# Minibinder variants against a Deltaproteobacteria response regulator

Target, a response regulator from a Deltaproteobacteria bacterium: MRPEDSAHPIRVLVVDDDPRLVMAMSDVLAAEGYETKTAQNGEVAIRQLASFSPDVMLLDMEMPKMDGFDVLRWLKKNGIQVPVVIASNNDDVSAKELGAVAKLPKPFDLDQLLAALASALGKPAHTRYVIYRIDAGQQMAGCHEVR

Starting binder, 64 residues: MSEIYNELLRLAGESRSAEDFVARAEKYFKEVAKREGISVVELKIRHFGEIMALIMPPLPKNSQ

Folding the sequences together gives this model.
């Protein structure tokens, strides 16, 4: 399963106001084959939907200024279909009730992060794989270990 | 706890802000990566769970 250079990277929008999380995740996700942008609040995240056109959003539910609930309500109100993985340390937060496709409990390791992103993109969970998006609408899971 | 986790914990206690912690942590990662002959990214991958556990609150435990 060899992806070629013609594939576009899968775009991840990380919505979190914590620069420590950006420091920990940005280059790691890039090394795993994602194109990543960060939004430090929900207003920036909403603007990035148009300019970056993410394939998946990783949304922190514990942002202090505009929380993830406000972003999720806005997506629903405006009919936006981007898959959302919510990240939360609160057991009472339900992905299904909020219209997200998955919940990633905090703290999480890399395998959990990659599995949640793959699930949101319609791929089986897998340890350590690179996701390619091919312009013709095909997806290929480039990995050293298959599902 | 690993050496990296313990050092990051020390840096968190010394830092005046999240931005200050990031600057200190990145400097430390560069030093360790150089010492071990790997990239900072590989170092972060190897220790990803410990790094995230330190900077994110753990899930609440329901026992007292």
């Amino acid at each position: 399963m060899r992806p070629e250079d013609s594939a576009h990277p899968i775009r991840v929008l990380v919505v979190d106001d914590d620069p420590r999380l950006v420091m920990a995740m940005s280059d790691v996700l890039a090394a795993e084959g994602y194109e990543t942008k960060t939004a430090q609040n929900g207003e920036v995240a909403i603007r990035q939907l148009a300019s970056f056109s993410p394939d998946v959003m990783l949304l922190d539910m514990e942002m202090p200024k505009m929380d993830g609930f406000d972003v999720l309500r806005w997506l629903k109100k405006n009919g936006i279909q981007v898959p959302v993985v919510i990240a939360s340390n609160n057991d009472d937060v339900s992905a299904k009730e909020l219209g997200a496709v998955a919940k990633l409990p905090k703290p999480f390791d890399l395998d959990q992060l990659l599995a949640a992103l793959a699930s949101a993109l319609g791929k089986p969970a897998h340890t350590r794989y690179v996701i390619y998006r091919i312009d013709a609408g095909q997806q290929m899971a480039g990995c050293h270990e298959v599902r | 706890m690993s050496e990296i986790y313990n050092e990051l914990l020390r840096l968190a206690g010394e830092s005046r802000s999240a931005e200050d912690f990031v600057a200190r942590a990145e400097k430390y990662f560069k030093e360790v990566a150089k010492r071990e002959g790997i990239s900072v990214v590989e170092l972060k991958i190897r220790h990803f769970g410990e790094i995230m556990a330190l900077i994110m609150p753990p899930l609440p435990k329901n026992s007292q």

The site comprised target residues Asp18 to Glu32, mostly helical, and Lys106 to Leu113, mostly loop. Binder helix 2 lay against target Pro19, Arg20 and Met23, while helix 3 crossed a hydrophobic patch including Leu21, Met25, Val28, Phe108 and Leu110. All structures and outcomes here were predicted by a model, and binding was never measured. Each variant was compared with its parent, the best design up to that point. Mutations always refer to the binder.

Variant 1. Alanine 18 to phenylalanine, methionine 52 to arginine and proline 58 to arginine were predicted to be severely damaging. The binder could not be placed reliably. In the parent, Met52 on helix 3 lay against target Leu21, Met25 and Phe108, a nonpolar setting that probably suited arginine poorly.

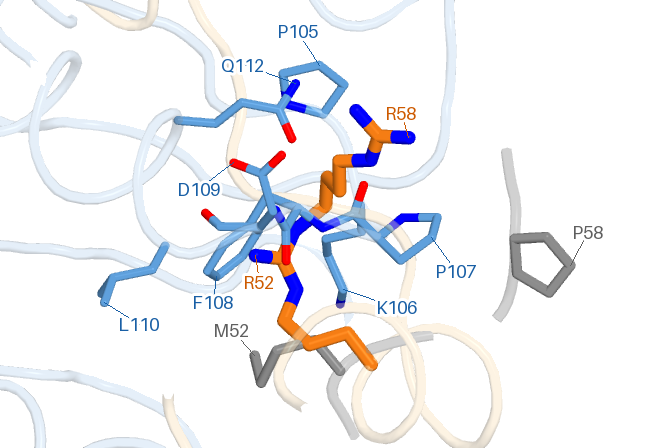
Methionine 52 to arginine and proline 58 to arginine, overlaid near target Pro107, Phe108 and Asp109, with old side chains gray, new ones orange and target residues blue. Dashes in these pictures mark polar contacts in a single prediction; the text follows the consensus of the predictions, so the two can differ.

Variant 2. With glutamate 26 to alanine, phenylalanine 48 to glutamine and proline 58 to phenylalanine, the design greatly underperformed in silico. Its position on the target became uncertain. Phe48, on helix 3, had touched target Met25, Val28, Phe108, Asp109 and Leu110, and a polar amide was probably a poor substitute for its ring.

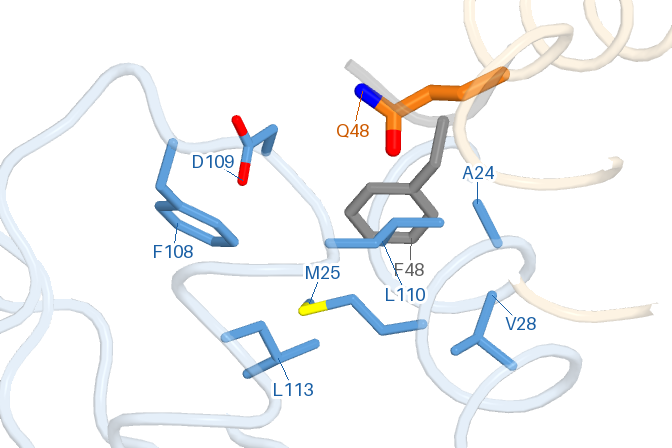
Phenylalanine 48 to glutamine, with target Met25, Val28, Phe108 and Leu110.

Variant 3. Glutamate 26 to lysine, isoleucine 45 to threonine and phenylalanine 48 to histidine were computed to be highly unfavorable. No dependable complex emerged. Binder Ile45 and Phe48 had both covered target Val28 and Leu110, so smaller, more polar replacements may have weakened that shared packing.

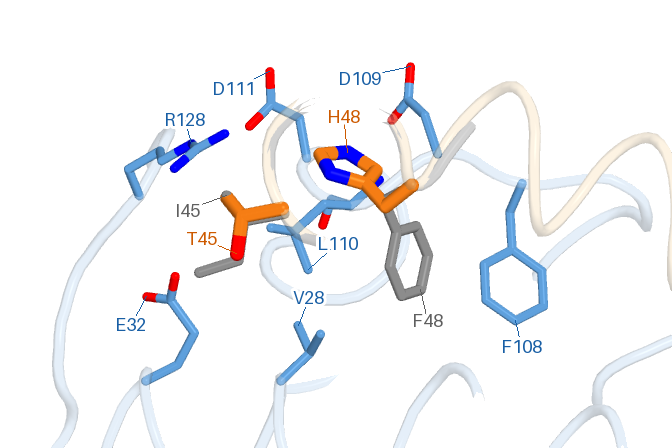
Phenylalanine 48 to histidine and isoleucine 45 to threonine, overlaid near target Val28, Phe108 and Leu110.

Variant 4. Combining phenylalanine 48 to asparagine, isoleucine 55 to proline and leucine 59 to proline was predicted to be very damaging. The model found no clear binding mode. Besides removing the ring at 48, the variant put proline into helix 3, risking distortion where Ile55 had made a backbone hydrogen bond to target Arg20.

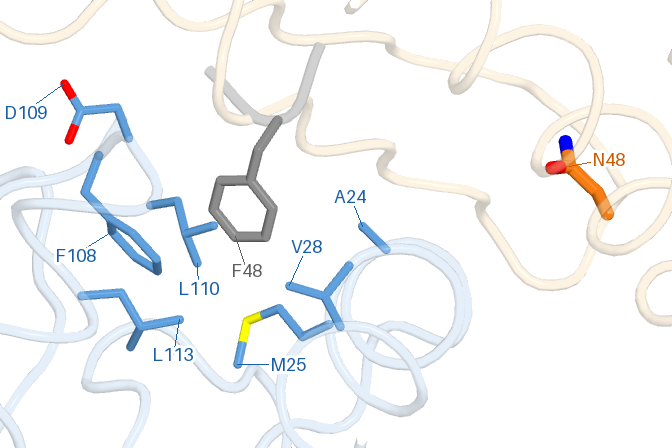
Phenylalanine 48 to asparagine, overlaid near target Met25, Val28 and Phe108.

Variant 5. The design carrying phenylalanine 48 to isoleucine, methionine 56 to serine and proline 57 to methionine underperformed badly in silico. Ile48 reached only target Ala24 and Leu110. Ser56 kept target Pro107 but lost Leu21, Lys106 and Phe108. In the binder's loop, Met57 gained a backbone hydrogen bond to target Arg20, which apparently did not offset the lost packing.

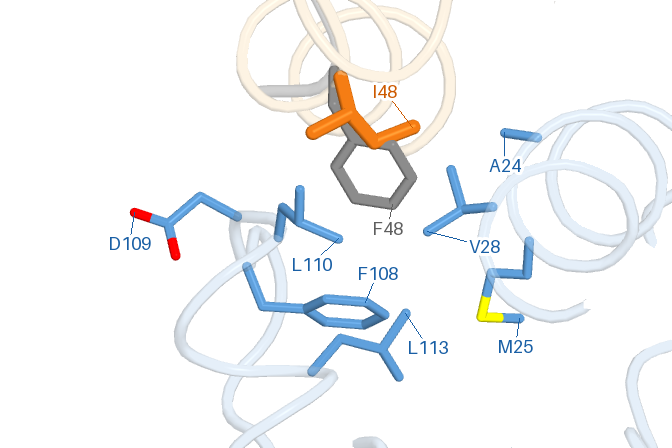
Phenylalanine 48 to isoleucine, with target Ala24, Met25, Phe108 and Leu110.

Variant 6. Alanine 18 to phenylalanine, phenylalanine 21 to tyrosine and glutamate 26 to glutamine, all on helix 2, were computed to be strongly unfavorable. The docking became unreliable. A bulky ring at 18 may have crowded target Pro19 and Arg20, which the alanine had touched, though the cause was not isolated.

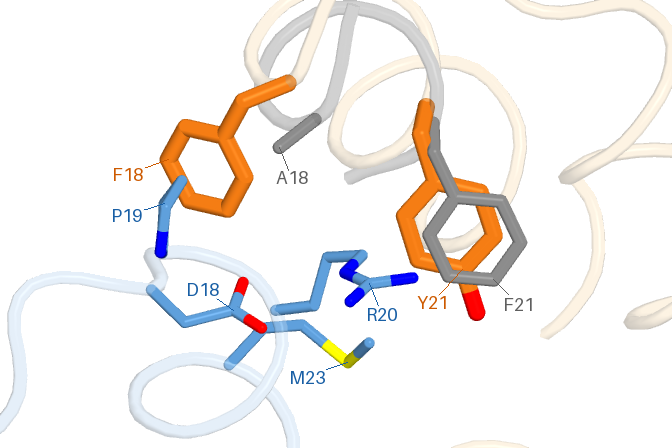
Alanine 18 to phenylalanine and phenylalanine 21 to tyrosine, overlaid near target Pro19 and Arg20.

Variant 7. Phenylalanine 29 to proline, isoleucine 51 to alanine and methionine 52 to glutamate were together predicted to be highly damaging. No trustworthy pose remained. Proline removed a ring that had met target Met23 and could have disrupted helix 2. Glu52, like arginine before it, brought charge to a hydrophobic patch.

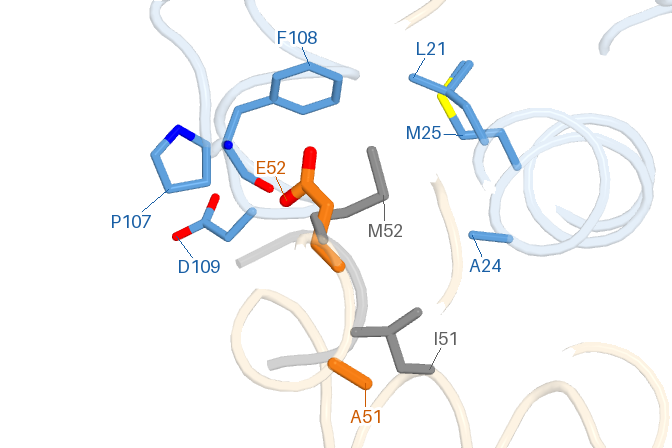
Methionine 52 to glutamate and isoleucine 51 to alanine, overlaid near target Leu21, Ala24, Met25 and Phe108.

Variant 8. With alanine 18 to arginine, proline 57 to threonine and leucine 59 to methionine, the design outperformed its parent in silico. Arg18 kept the contacts with target Pro19 and Arg20 and added a salt bridge to target Asp18. That pairing plausibly outweighed the nearby positive charge of Arg20 and the loss of binder Met56's contact with target Leu21. Neither loop mutation made a lasting contact. All three were carried forward in the new parent.

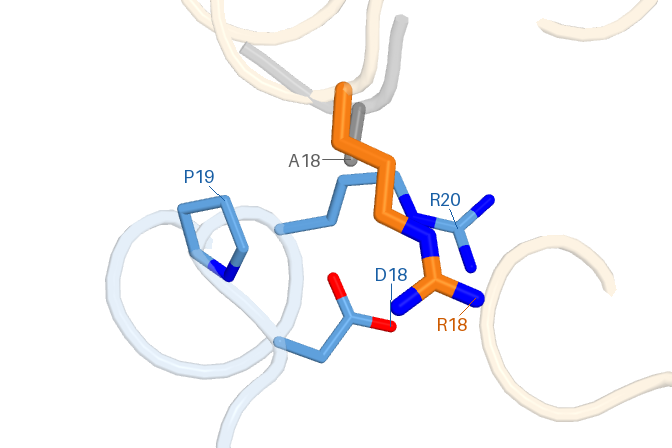
Alanine 18 to arginine, with target Asp18, Pro19 and Arg20.

Variant 9. Alanine 25 to glycine, lysine 44 to aspartate and alanine 53 to lysine were computed to be very unfavorable. The binder's placement was unresolved. Lys44, on helix 3, had formed a salt bridge with target Asp27 and a hydrogen bond to the backbone of Met23. Aspartate could supply neither and would probably repel Asp27, while glycine may have loosened helix 2.

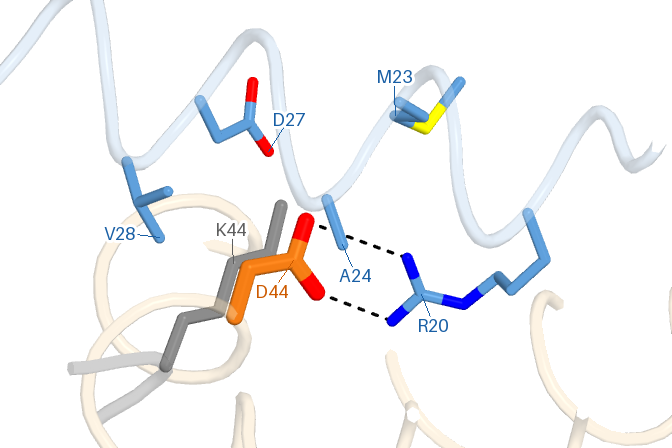
Lysine 44 to aspartate, with target Met23, Asp27 and Val28.

Variant 10. Arginine 18 to valine, isoleucine 45 to valine and isoleucine 55 to phenylalanine left the design underperforming by a wide margin in silico. Val18 lost the salt bridge to target Asp18, while Val45 retained the isoleucine's partners. Phe55 spread beyond target Arg20 onto Leu21, Met23 and Ala24. The ring may have been too bulky, but the contacts did not fully explain so large a decline.

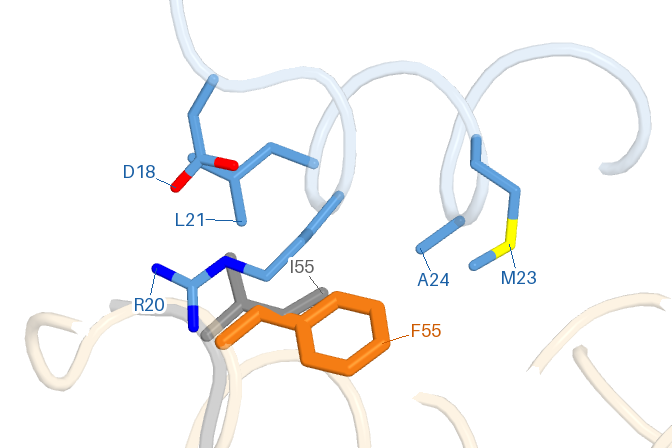
Isoleucine 55 to phenylalanine, with target Arg20, Leu21, Met23 and Ala24.

Variant 11. Glutamate 14 to lysine, histidine 47 to tyrosine and alanine 53 to valine were predicted to be tolerated, with no clear gain. Positions 14 and 47 had no stable target contact before or after, and Val53 touched target Pro107 as alanine had. Binder Met52 lost contact with target Leu21 at no evident cost. The parent was retained.

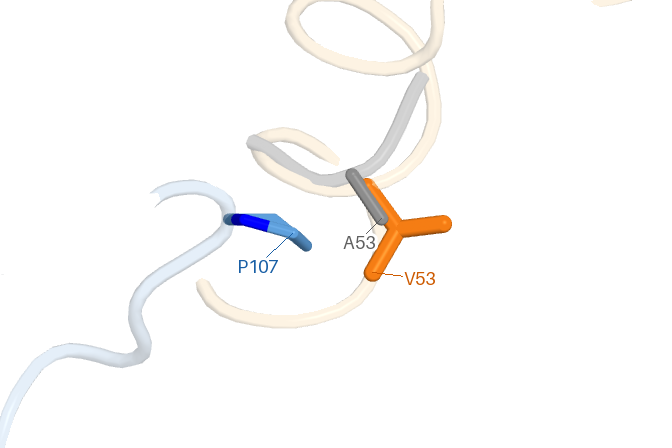
Alanine 53 to valine, with target Pro107.

Variant 12. The design with valine 22 to isoleucine, isoleucine 45 to lysine and isoleucine 55 to leucine roughly matched its parent in silico. Ile22 kept the same partners, and Leu55 added target Leu21. Lys45 still lay against target Val28 and Leu110 and formed a salt bridge with Glu32, suggesting that its hydrocarbon stem could stand in for isoleucine. None was carried forward.

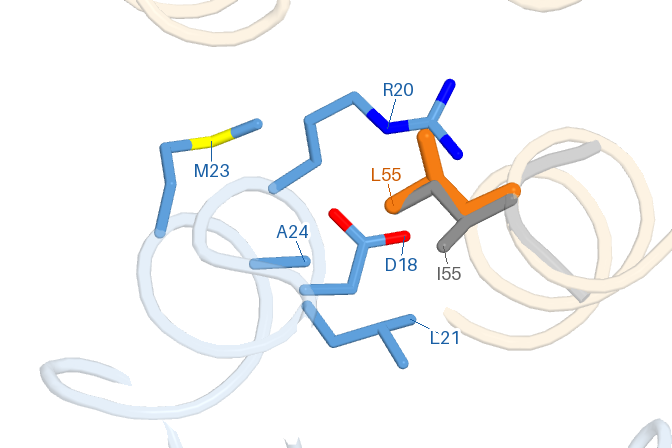
Isoleucine 55 to leucine, with target Arg20 and Leu21.

Variant 13. Arginine 18 to methionine, isoleucine 45 to phenylalanine and phenylalanine 48 to methionine were predicted to be severely damaging. The model gave no credible complex. Met18 could not form the salt bridge to target Asp18, and a ring at 45 apparently could not make up for the one lost at 48.

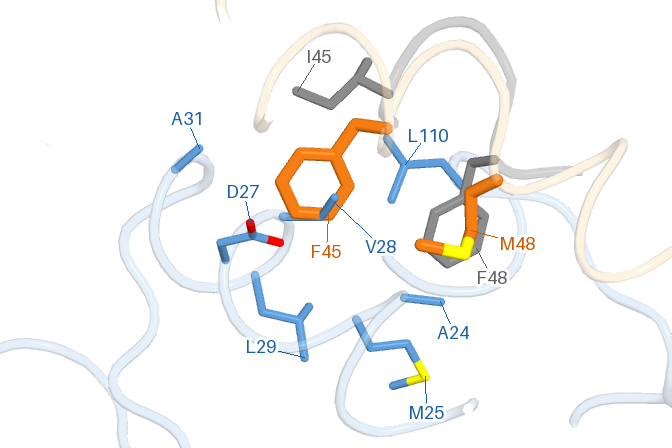
Phenylalanine 48 to methionine and isoleucine 45 to phenylalanine, overlaid near target Met25, Val28 and Leu110.

Variant 14. Phenylalanine 21 to glutamate, alanine 25 to isoleucine and isoleucine 55 to glutamine were computed to be about neutral. Glu21 formed a salt bridge with target Arg20, which Ile25 also touched. Gln55 left Arg20 for target Leu21 and Lys106, hydrogen bonding to the latter. Binder Arg18 lost its bridge to target Asp18, so gains and losses may have canceled. The parent stayed.

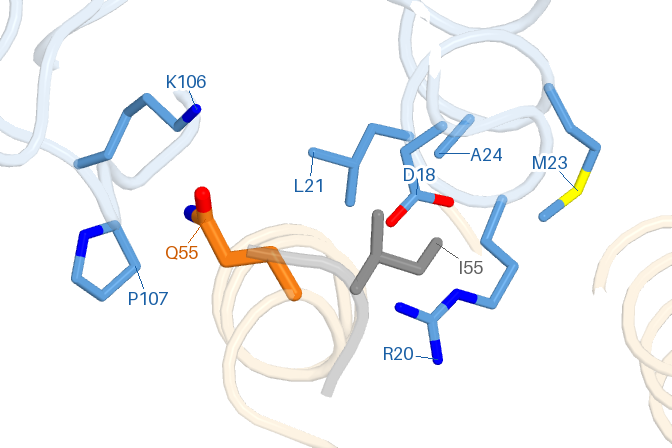
Isoleucine 55 to glutamine, with target Arg20, Leu21 and Lys106.

Variant 15. Phenylalanine 21 to tyrosine, alanine 53 to tyrosine and methionine 56 to glutamine were computed to be favorable. Tyr21 stayed on target Arg20, and Tyr53 on target Pro107. Gln56 preserved methionine's contacts with target Lys106, Pro107 and Phe108, and added a hydrogen bond to the Phe108 backbone. An amide suited to the loop's backbone was a plausible source of the gain, although the tyrosines may have contributed. This variant became the parent.

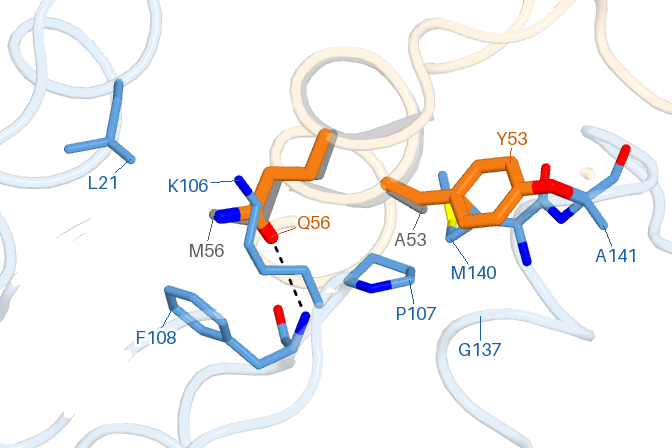
Methionine 56 to glutamine and alanine 53 to tyrosine, overlaid near target Lys106, Pro107 and Phe108.

Variant 16. With phenylalanine 48 to leucine, glutamate 50 to aspartate and glutamine 56 to serine, the design sharply underperformed in silico. Its docking was uncertain. Leucine offered less surface than the ring, and serine was probably too short to reach the backbone of target Phe108. Glu50 had made no consistent target contact.

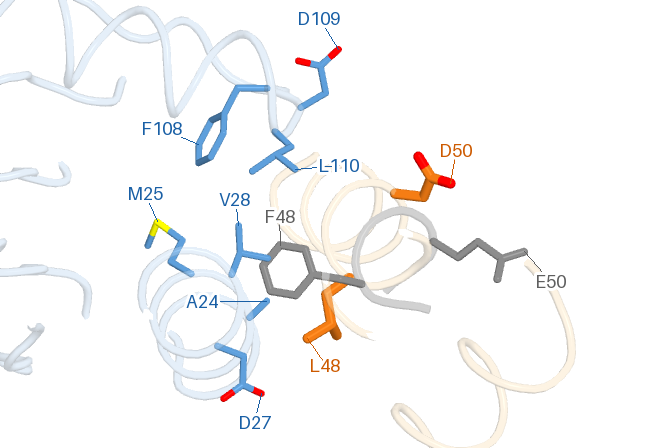
Phenylalanine 48 to leucine and glutamate 50 to aspartate, with target Met25, Val28, Phe108 and Leu110.

Variant 17. Lysine 44 to proline, glutamate 50 to valine and tyrosine 53 to tryptophan were predicted to be very damaging. No reliable pose was obtained. Proline removed the side chain that had bonded to target Asp27 and Met23, and probably also distorted helix 3.

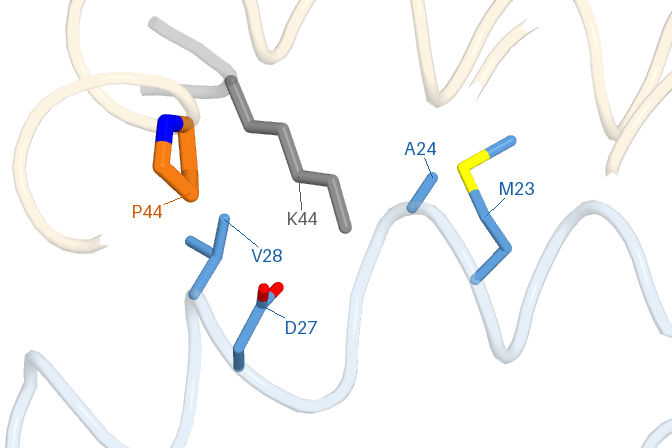
Lysine 44 to proline, overlaid near target Met23, Asp27 and Val28.

Variant 18. Phenylalanine 48 to asparagine, tyrosine 53 to alanine and isoleucine 55 to proline were computed to be highly unfavorable. The binder again lacked a clear placement. Alanine had been accommodated at 53 in earlier parents, so the lost ring at 48 and the helical proline, both shared with variant 4, were likelier causes.

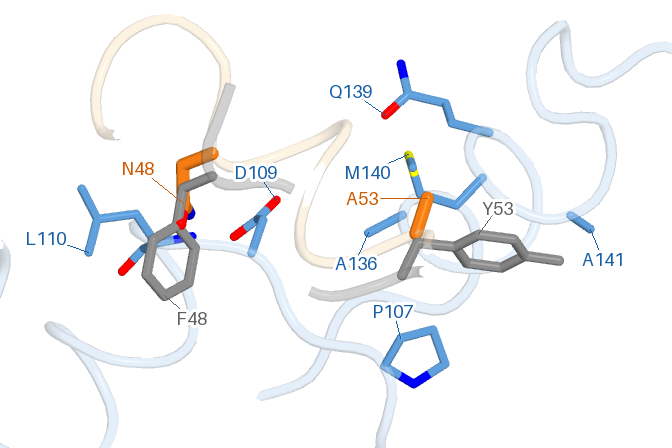
Phenylalanine 48 to asparagine and tyrosine 53 to alanine, overlaid near target Pro107, Asp109 and Leu110.

Variant 15 was the best design overall and outperformed the start in silico, with a confidently predicted interface. It carried Arg18, Thr57 and Met59 from variant 8, plus Tyr21, Tyr53 and Gln56.

Final binder: MSEIYNELLRLAGESRSREDYVARAEKYFKEVAKREGISVVELKIRHFGEIMYLIQTPMPKNSQ

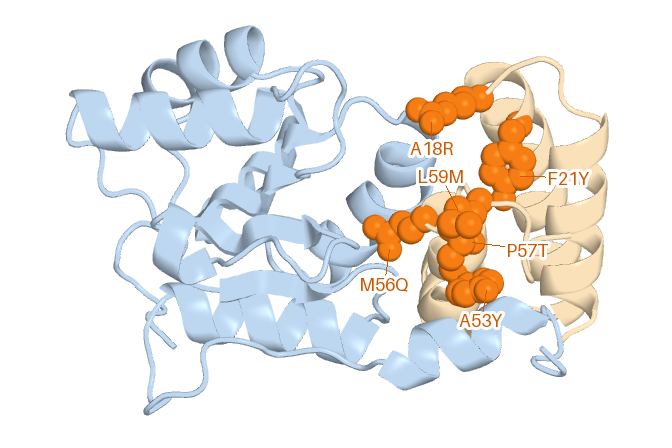
The final complex, with the target pale blue, the binder pale orange and side chains that differ from the start as orange spheres.

Because mutations came in threes, preferences at single positions remained inferences. The predictions favored a hydrophobic center, with binder Phe48 against target Met25, Val28, Phe108 and Leu110, and Met52 against target Leu21, Met25 and Phe108. Every variant that replaced either fared far worse. Around that center they favored long polar side chains: Lys44 paired with target Asp27, Arg18 with target Asp18, and Gln56 with the backbone of target Phe108.

Other binder positions appeared more flexible, accepting tyrosine or glutamate at 21, isoleucine at 22, lysine at 45, valine or tyrosine at 53, and leucine or glutamine at 55. The predictions argued against charge at 52, acid at 44, serine at 56, phenylalanine at 18 or 55, and proline within the contacting helices.